Side-chain changes in a minibinder against an ABM domain-containing protein

Target, an ABM domain-containing protein from Pseudomonadota: MPAQTEIIMSDQYALCVLLNIKPEHEEEFARRVSENVTETRKDEGLITFNYHKVVEAPIWILYEIWESKKHSDTHRLKPNVQEFFAQAERILAREPEIYQLEPSD

Starting minibinder, 84 residues: KYYYLRIESYDGSYYYKFTSKKALNFAKKAFKEVFEKYAKSDDEDFDAESFAEDLKEAIEEEGYEVEFGFSKGLFPSEFLSENQ

Predicted starting complex, target first:
Amino acid sequence: MPAQTEIIMSDQYALCVLLNIKPEHEEEFARRVSENVTETRKDEGLITFNYHKVVEAPIWILYEIWESKKHSDTHRLKPNVQEFFAQAERILAREPEIYQLEPSD
Amino acid sequence: KYYYLRIESYDGSYYYKFTSKKALNFAKKAFKEVFEKYAKSDDEDFDAESFAEDLKEAIEEEGYEVEFGFSKGLFPSEFLSENQ
Repeated sequence: MPAQTEIIMSDQYALCVLLNIKPEHEEEFARRVSENVTETRKDEGLITFNYHKVVEAPIWILYEIWESKKHSDTHRLKPNVQEFFAQAERILAREPEIYQLEPSD
Repeated sequence: KYYYLRIESYDGSYYYKFTSKKALNFAKKAFKEVFEKYAKSDDEDFDAESFAEDLKEAIEEEGYEVEFGFSKGLFPSEFLSENQ
């Protein structure tokens, strides 16, 4: 059994979000991500919240797992997260792709 | 002239359309109060839709007219407003 296996229970809520960033806004986006991650680490019910940047492309992937959908919704409704979302049209090259995930086992 | 408040979710946007800037300013204040109530609730049936409806109710209880709705998609062009 892998030591770092993440287990998604029936109540857990997992998302993968693909973000295409306008090249001229990459530095601002990275700063906003860092601020968002810092605040999000304080959120109740968080299991996983990881941003990864695609190598040599202005594409970021957010993988998040919450203990429940309500925890995810509560996080997203926070004023700082709503402000982050409000900037997305200006910063992103296109609408984000968002996938709800389930275990494939 | 119209003023807008939006609540973004991954399924789309809840929107609040006002004819009064005072109503918009109240709605922003009310948002924080409704959020605190929502975040403290143990009710698993209290979701983003319930949050948005409670905010609408709070605005109407203060006496402001509001048009409330939901639009699919994260960047619906009809809600892009100069009054962000």

The site centres on the target's mostly helical stretch from K70 to E89, where nonpolar L77 and F85 lie among charged and polar residues, and extends to nearby strands and a loop containing E95 and P96. At the start, binder residues F35, Y38 and F51 gather around target L77, binder Y10 reaches target L15 and R76, and binder L74 and F75 meet the E95 loop.

All structures and effects on binding described here are computed, not measured. Each mutant is made from and compared with the working design, the best sequence so far.

The first mutant combines F35W in the binder's first helix with F75Y in a loop, and is predicted to impair binding. Originally, F35 rests against target T74, L77 and K78, and F75 against a patch including A88, E89 and L92. The mutant cannot be placed reliably on the target, so contacts do not show which larger ring is responsible.

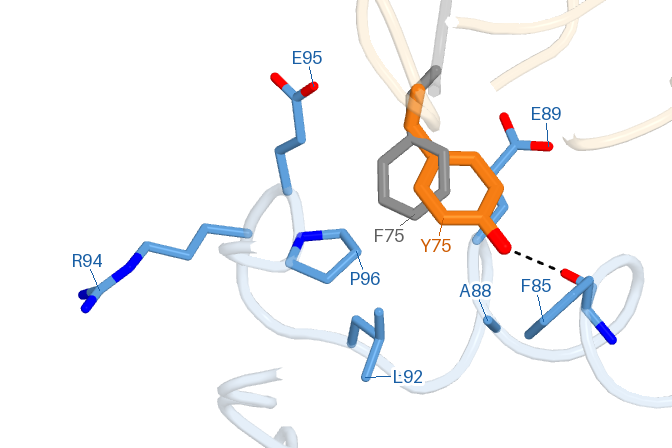
Binder change F75Y, with the old side chain in gray, the new one in orange and target residues, including A88, E89, L92 and E95, in blue. In every panel, a dashed line is a polar contact in that particular model; the text follows the consensus of the predictions, so the two can differ.

F35L with F46D is predicted to leave binding about the same. The smaller leucine keeps target L77 but gives up T74 and K78, and binder Y38 loses target D73. In a binder loop, D46 forms a salt bridge with target K70, which F46 only grazed. The gain may offset the losses, or each may matter little.

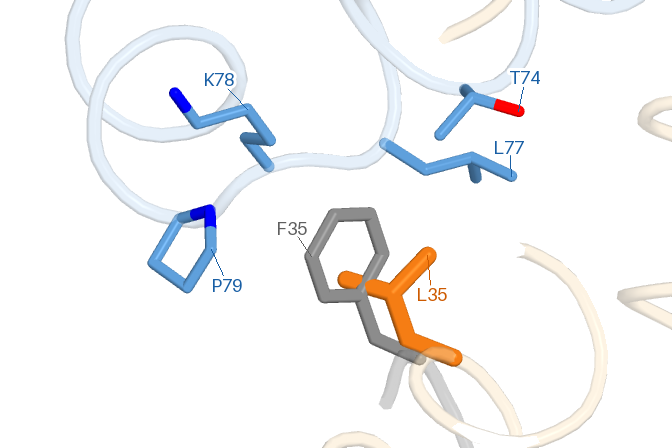
Binder change F35L beside target T74, L77, K78 and P79.

Pairing F31M in the first helix with the loop change E44G is predicted to impair binding. F31 has only marginal contact with target L77 and Q82, as does E44 with S68 and K70, and the mutant has no dependable modelled complex. Losing a ring or loosening the loop might disturb the binder's own shape.

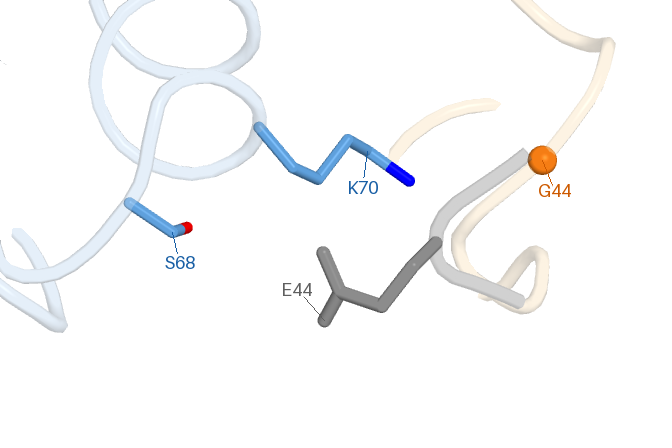
Binder change E44G near target S68 and K70.

Together, F35D and F75N are predicted to impair binding severely. Two rings that covered target surface, around L77 and L92 respectively, give way to short polar groups, and no trustworthy bound arrangement emerges. Removing nonpolar contact from both patches at once is a plausible cause.

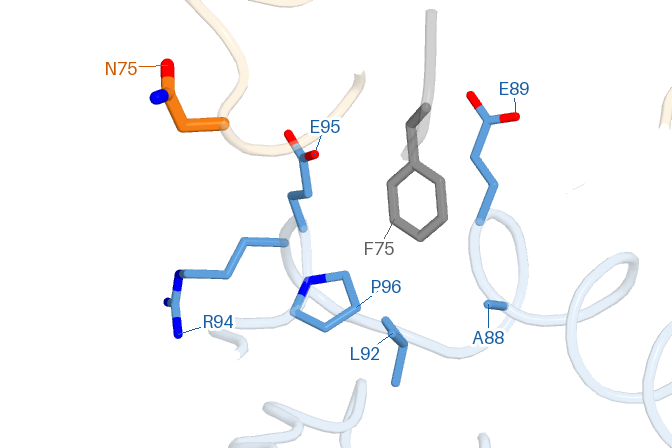
Binder change F75N, laid onto the earlier design's pose, with target A88, E89, L92 and E95.

The mutant carrying I7F, in the first strand, and E44D is predicted to impair binding. I7 only skims target L77 and Q82, and E44 is similarly peripheral. The bulkier ring could crowd the binder's fold, but the mutant's placement is too uncertain to attribute the result to either change.

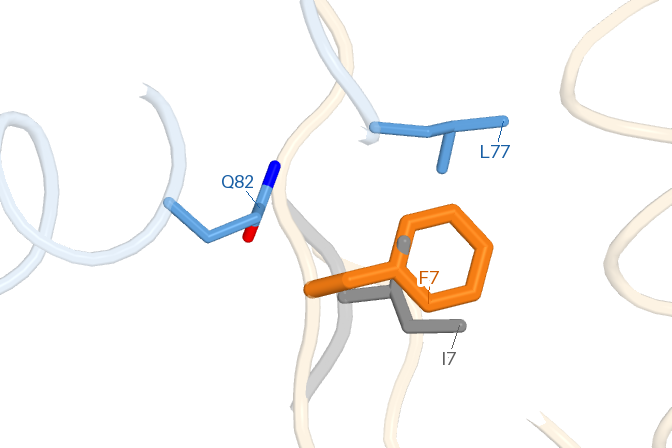
Binder change I7F near target L77 and Q82.

With A48Y in the second helix and L80H in the third, predicted binding is essentially unchanged. Alanine scarcely reached target D73, whereas tyrosine lies against D73, R76 and L77. H80 loses the leucine's faint contact with target E89. The contacts do not explain why the added coverage brings no net benefit.

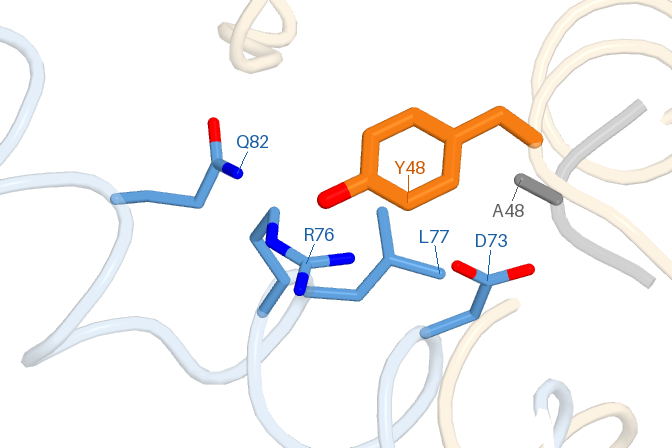
Binder change A48Y with target D73, R76, L77 and Q82.

F31I plus F46V is predicted to impair binding. Both replace rings with smaller, branched side chains, at positions that lightly touched target L77 and Q82 or target K70, and no reliable complex results. Both mutants that remove the ring at binder position 31 have now fared poorly, which suggests a role for it, although neither isolates it.

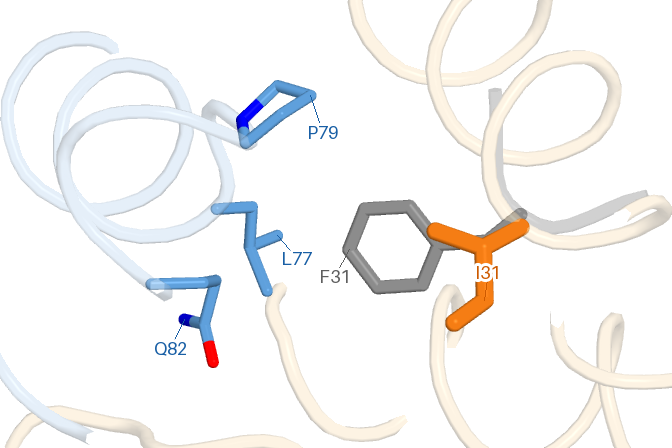
Binder change F31I near target L77, P79 and Q82.

Combining E44D with F75M has no appreciable predicted effect on binding. D44 stays at the fringe of target K70, while M75 holds none of the ring's contacts with target A88, E89, L92, R94 and E95. Those contacts thus appear dispensable here. Tolerance of E44D also points toward I7F as the likelier problem in their earlier pairing.

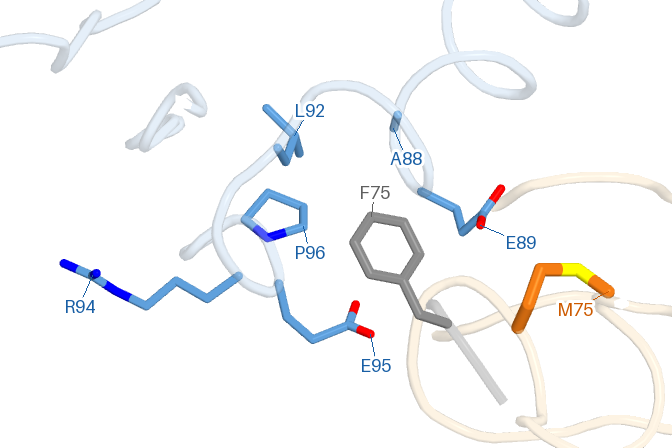
Binder change F75M with target A88, E89, L92, R94 and E95.

R6Y in the first strand, together with Y10T in the following loop, is predicted to impair binding. R6 hardly meets target Q82, but Y10 lies against L15, R76, F85 and I98 and hydrogen-bonds to E64. Threonine is probably too short to fill that space, though the mutant's position on the target is unresolved and R6Y may contribute.

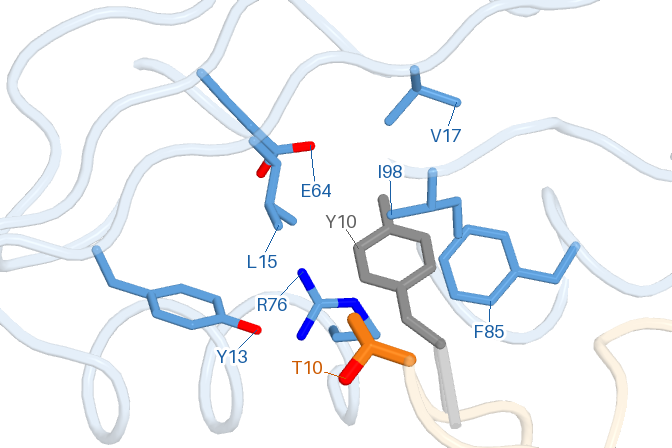
Binder change Y10T among target L15, E64, R76, F85 and I98.

On its own, F46E is predicted to improve binding. Where phenylalanine only brushed target K70, glutamate lies along the lysine and forms a salt bridge with it. This charge pairing apparently outweighs the lost contact between binder Y38 and target D73. Aspartate made the same bridge without a net gain, perhaps because it is shorter or because F35L carried a cost. F46E enters the working design.

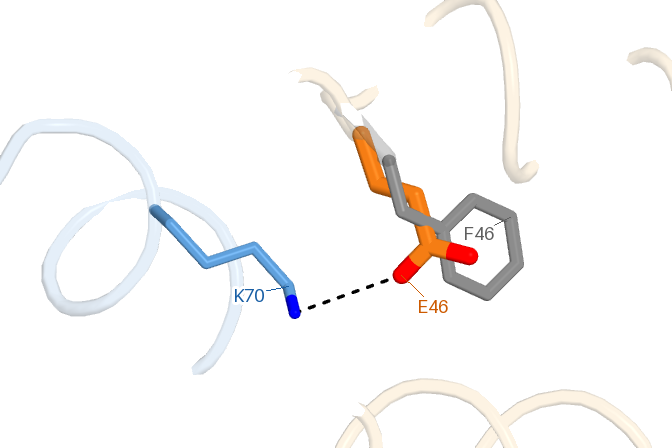
Binder change F46E beside target K70.

The two loop changes S9E and E46V are predicted to impair binding. E9 gains a salt bridge with target R76, which serine scarcely touched, but also sits near the like charge of target D73. V46 gives up the bridge to K70. Elsewhere, binder Y38 loses target K70 and binder F75 loses A88 and L92, while binder L74 gains contact with E95. Repulsion and the lost bridge may both contribute.

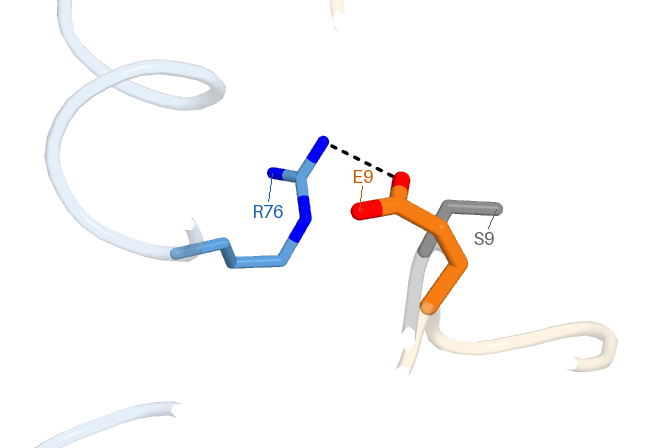
Binder change S9E beside target R76.

Introducing F35W with A48I is predicted to improve binding. Tryptophan retains target T74, L77 and K78, extends to P79 and hydrogen-bonds to the T74 backbone, which phenylalanine cannot do. Isoleucine settles against target D73 and L77, and the backbone of binder E8 and S9 gains hydrogen bonds to target R76. Fuller coverage around L77 probably helps, though the two contributions cannot be separated. The earlier result with F35W may therefore reflect F75Y or the absence of I48. Both changes are carried forward.

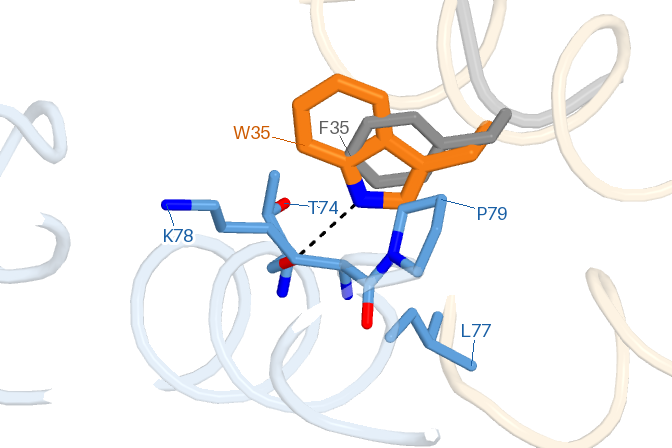
Binder change F35W with target T74, L77, K78 and P79.

L74M is predicted to make little difference to binding. This loop residue keeps its backbone hydrogen bond to target E95 and its contact with P96, but no longer rests against E95 and I98, while binder I48 gains target R76. A main-chain bond is available to either residue, which may explain the tolerance. The working design keeps L74.

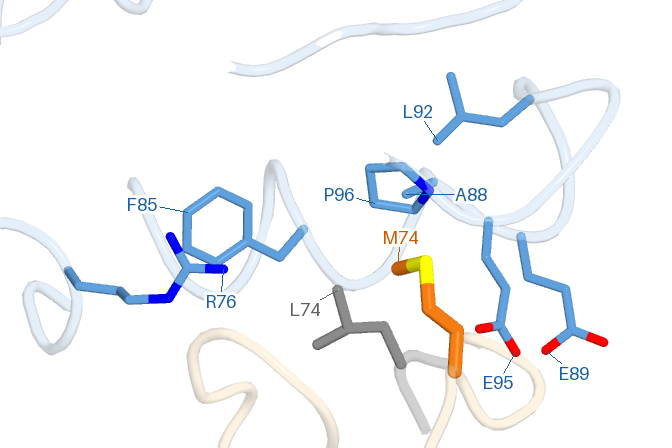
Binder change L74M with nearby target residues, including E95 and P96.

For I7L, predicted binding stays about level. Leucine makes steady contact with target L77, which isoleucine only approached. Several binder side chains already surround L77, so one more may add little. The change is not retained.

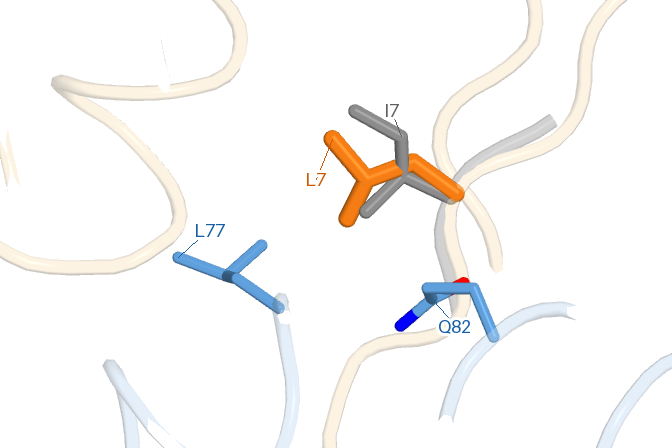
Binder change I7L near target L77 and Q82.

W35T and F75L are jointly predicted to impair binding. Threonine loses the hydrogen bond to target T74 and nearly all contact with T74, L77, K78 and P79. Leucine only grazes target E89, whereas F75 in the working design meets F85, E89 and P96. The backbone bond from binder E8 to target R76 also disappears, and new contacts elsewhere seem not to compensate. Since F75M was tolerated, losing tryptophan is the likelier cause.

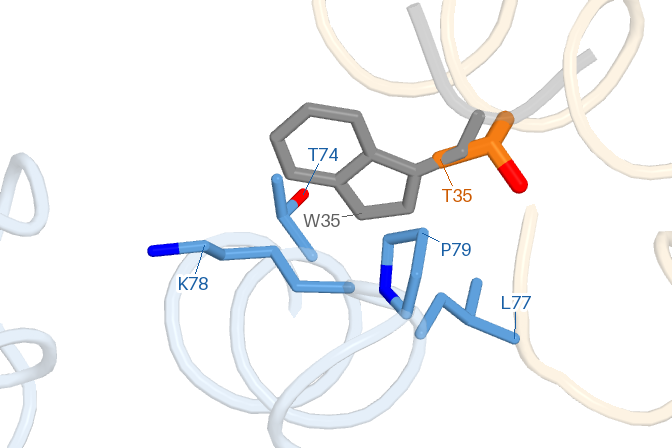
Binder change W35T with target T74, L77, K78 and P79.

A mutant with E8I in the first strand and G73S in a loop is predicted to improve binding. I8 preserves the backbone hydrogen bonds to target R76 and Q82 and the contact with F85, whose ring may favor a nonpolar neighbor over an acid. Serine hydrogen-bonds to target E95, which glycine hardly reached. Binder F75 also regains E95, while W35 loses target P79. Either change could account for the gain, and both join the working design.

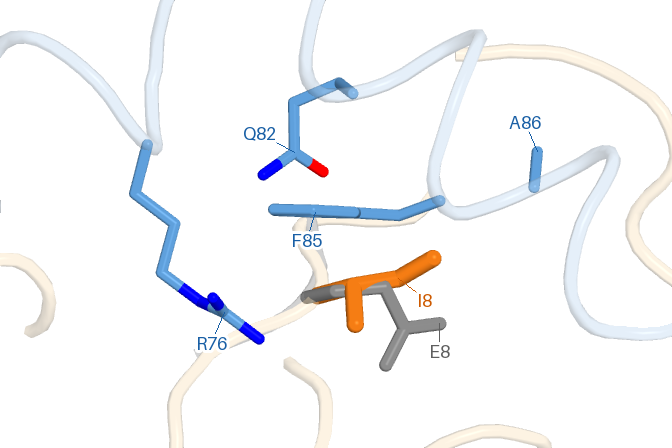
Binder change E8I with target R76, Q82, F85 and A86.

In the first helix, F31Y with Y38F is predicted to improve binding. Y31 keeps the ring's contacts with target L77 and P79 and adds a hydrogen bond to the L77 backbone. F38 retains the backbone bond to target K70 and the contacts with K70, D73, T74 and L77, so the removed hydroxyl seems unnecessary. Binder I48 also gains target R76. The new hydrogen bond is a plausible but unisolated cause, and both changes are kept.

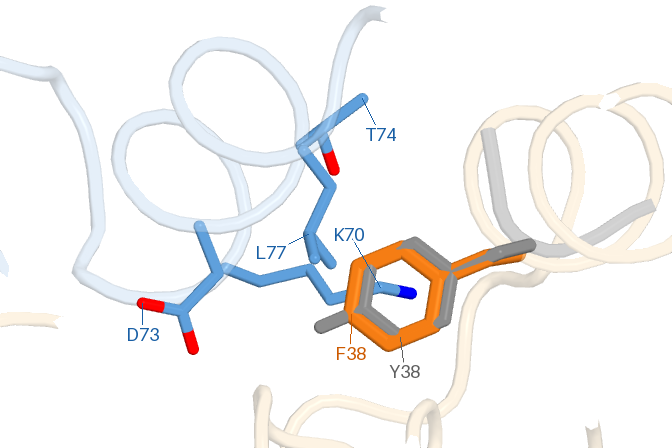
Binder change Y38F with target K70, D73, T74 and L77.

The loop change S41E is predicted to neither improve nor impair binding noticeably. Glutamate keeps serine's backbone hydrogen bond to target K70 but forms no salt bridge, and binder I48 loses target R76. With binder E46 already paired to K70, another acid may be redundant. The working design keeps S41.

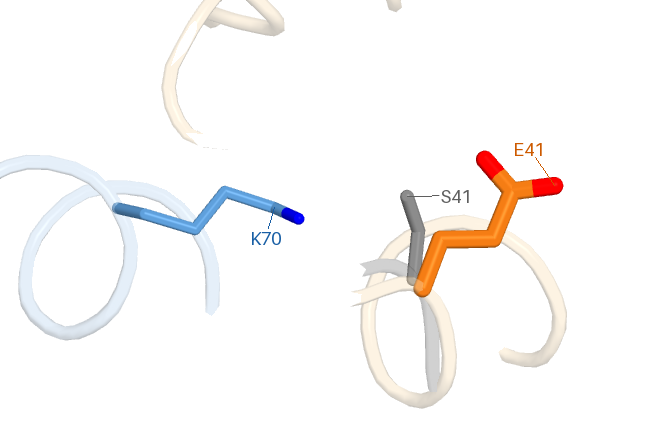
Binder change S41E beside target K70.

The best design overall carries E8I, F31Y, F35W, Y38F, F46E, A48I and G73S. It is predicted to bind far better than the start, and its interface is modelled with confidence.

Its sequence: KYYYLRIISYDGSYYYKFTSKKALNFAKKAYKEVWEKFAKSDDEDEDIESFAEDLKEAIEEEGYEVEFGFSKSLFPSEFLSENQ

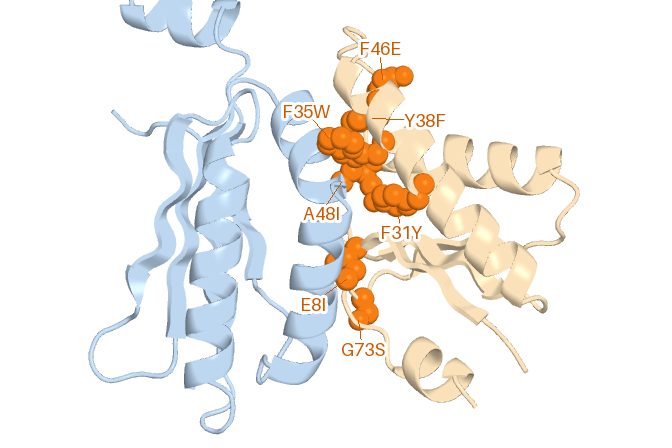
The whole final complex, with the target in pale blue, the binder in pale orange and side chains that differ from the start as orange spheres.

The predictions favor a binder that covers target T74, L77 and their neighbors with large, mostly nonpolar side chains: aromatic rings at binder positions 31, 35 and 38, and isoleucine at 48, alongside the unchanged F51. Y31 and W35 combine that coverage with hydrogen bonds to the target backbone. Glutamate at binder position 46, paired with target K70, is the only predicted gain traced to a single change. Isoleucine at 8, against target F85, and serine at 73, bonded to target E95, are favored as a pair. Binder Y10, which finally lies against target Y13, L15 and R76 and hydrogen-bonds to S72 and D73, appears worth keeping.

The predictions disfavor short polar residues at binder positions 10 and 35, loss of the ring at 31, a ring at 7, valine at 46 and an acid at 9 near target D73, although each was tested only alongside another change. Little is expected from changing side chains at 41 and 74, which bond through the backbone, and added contact alone does not ensure better predicted binding.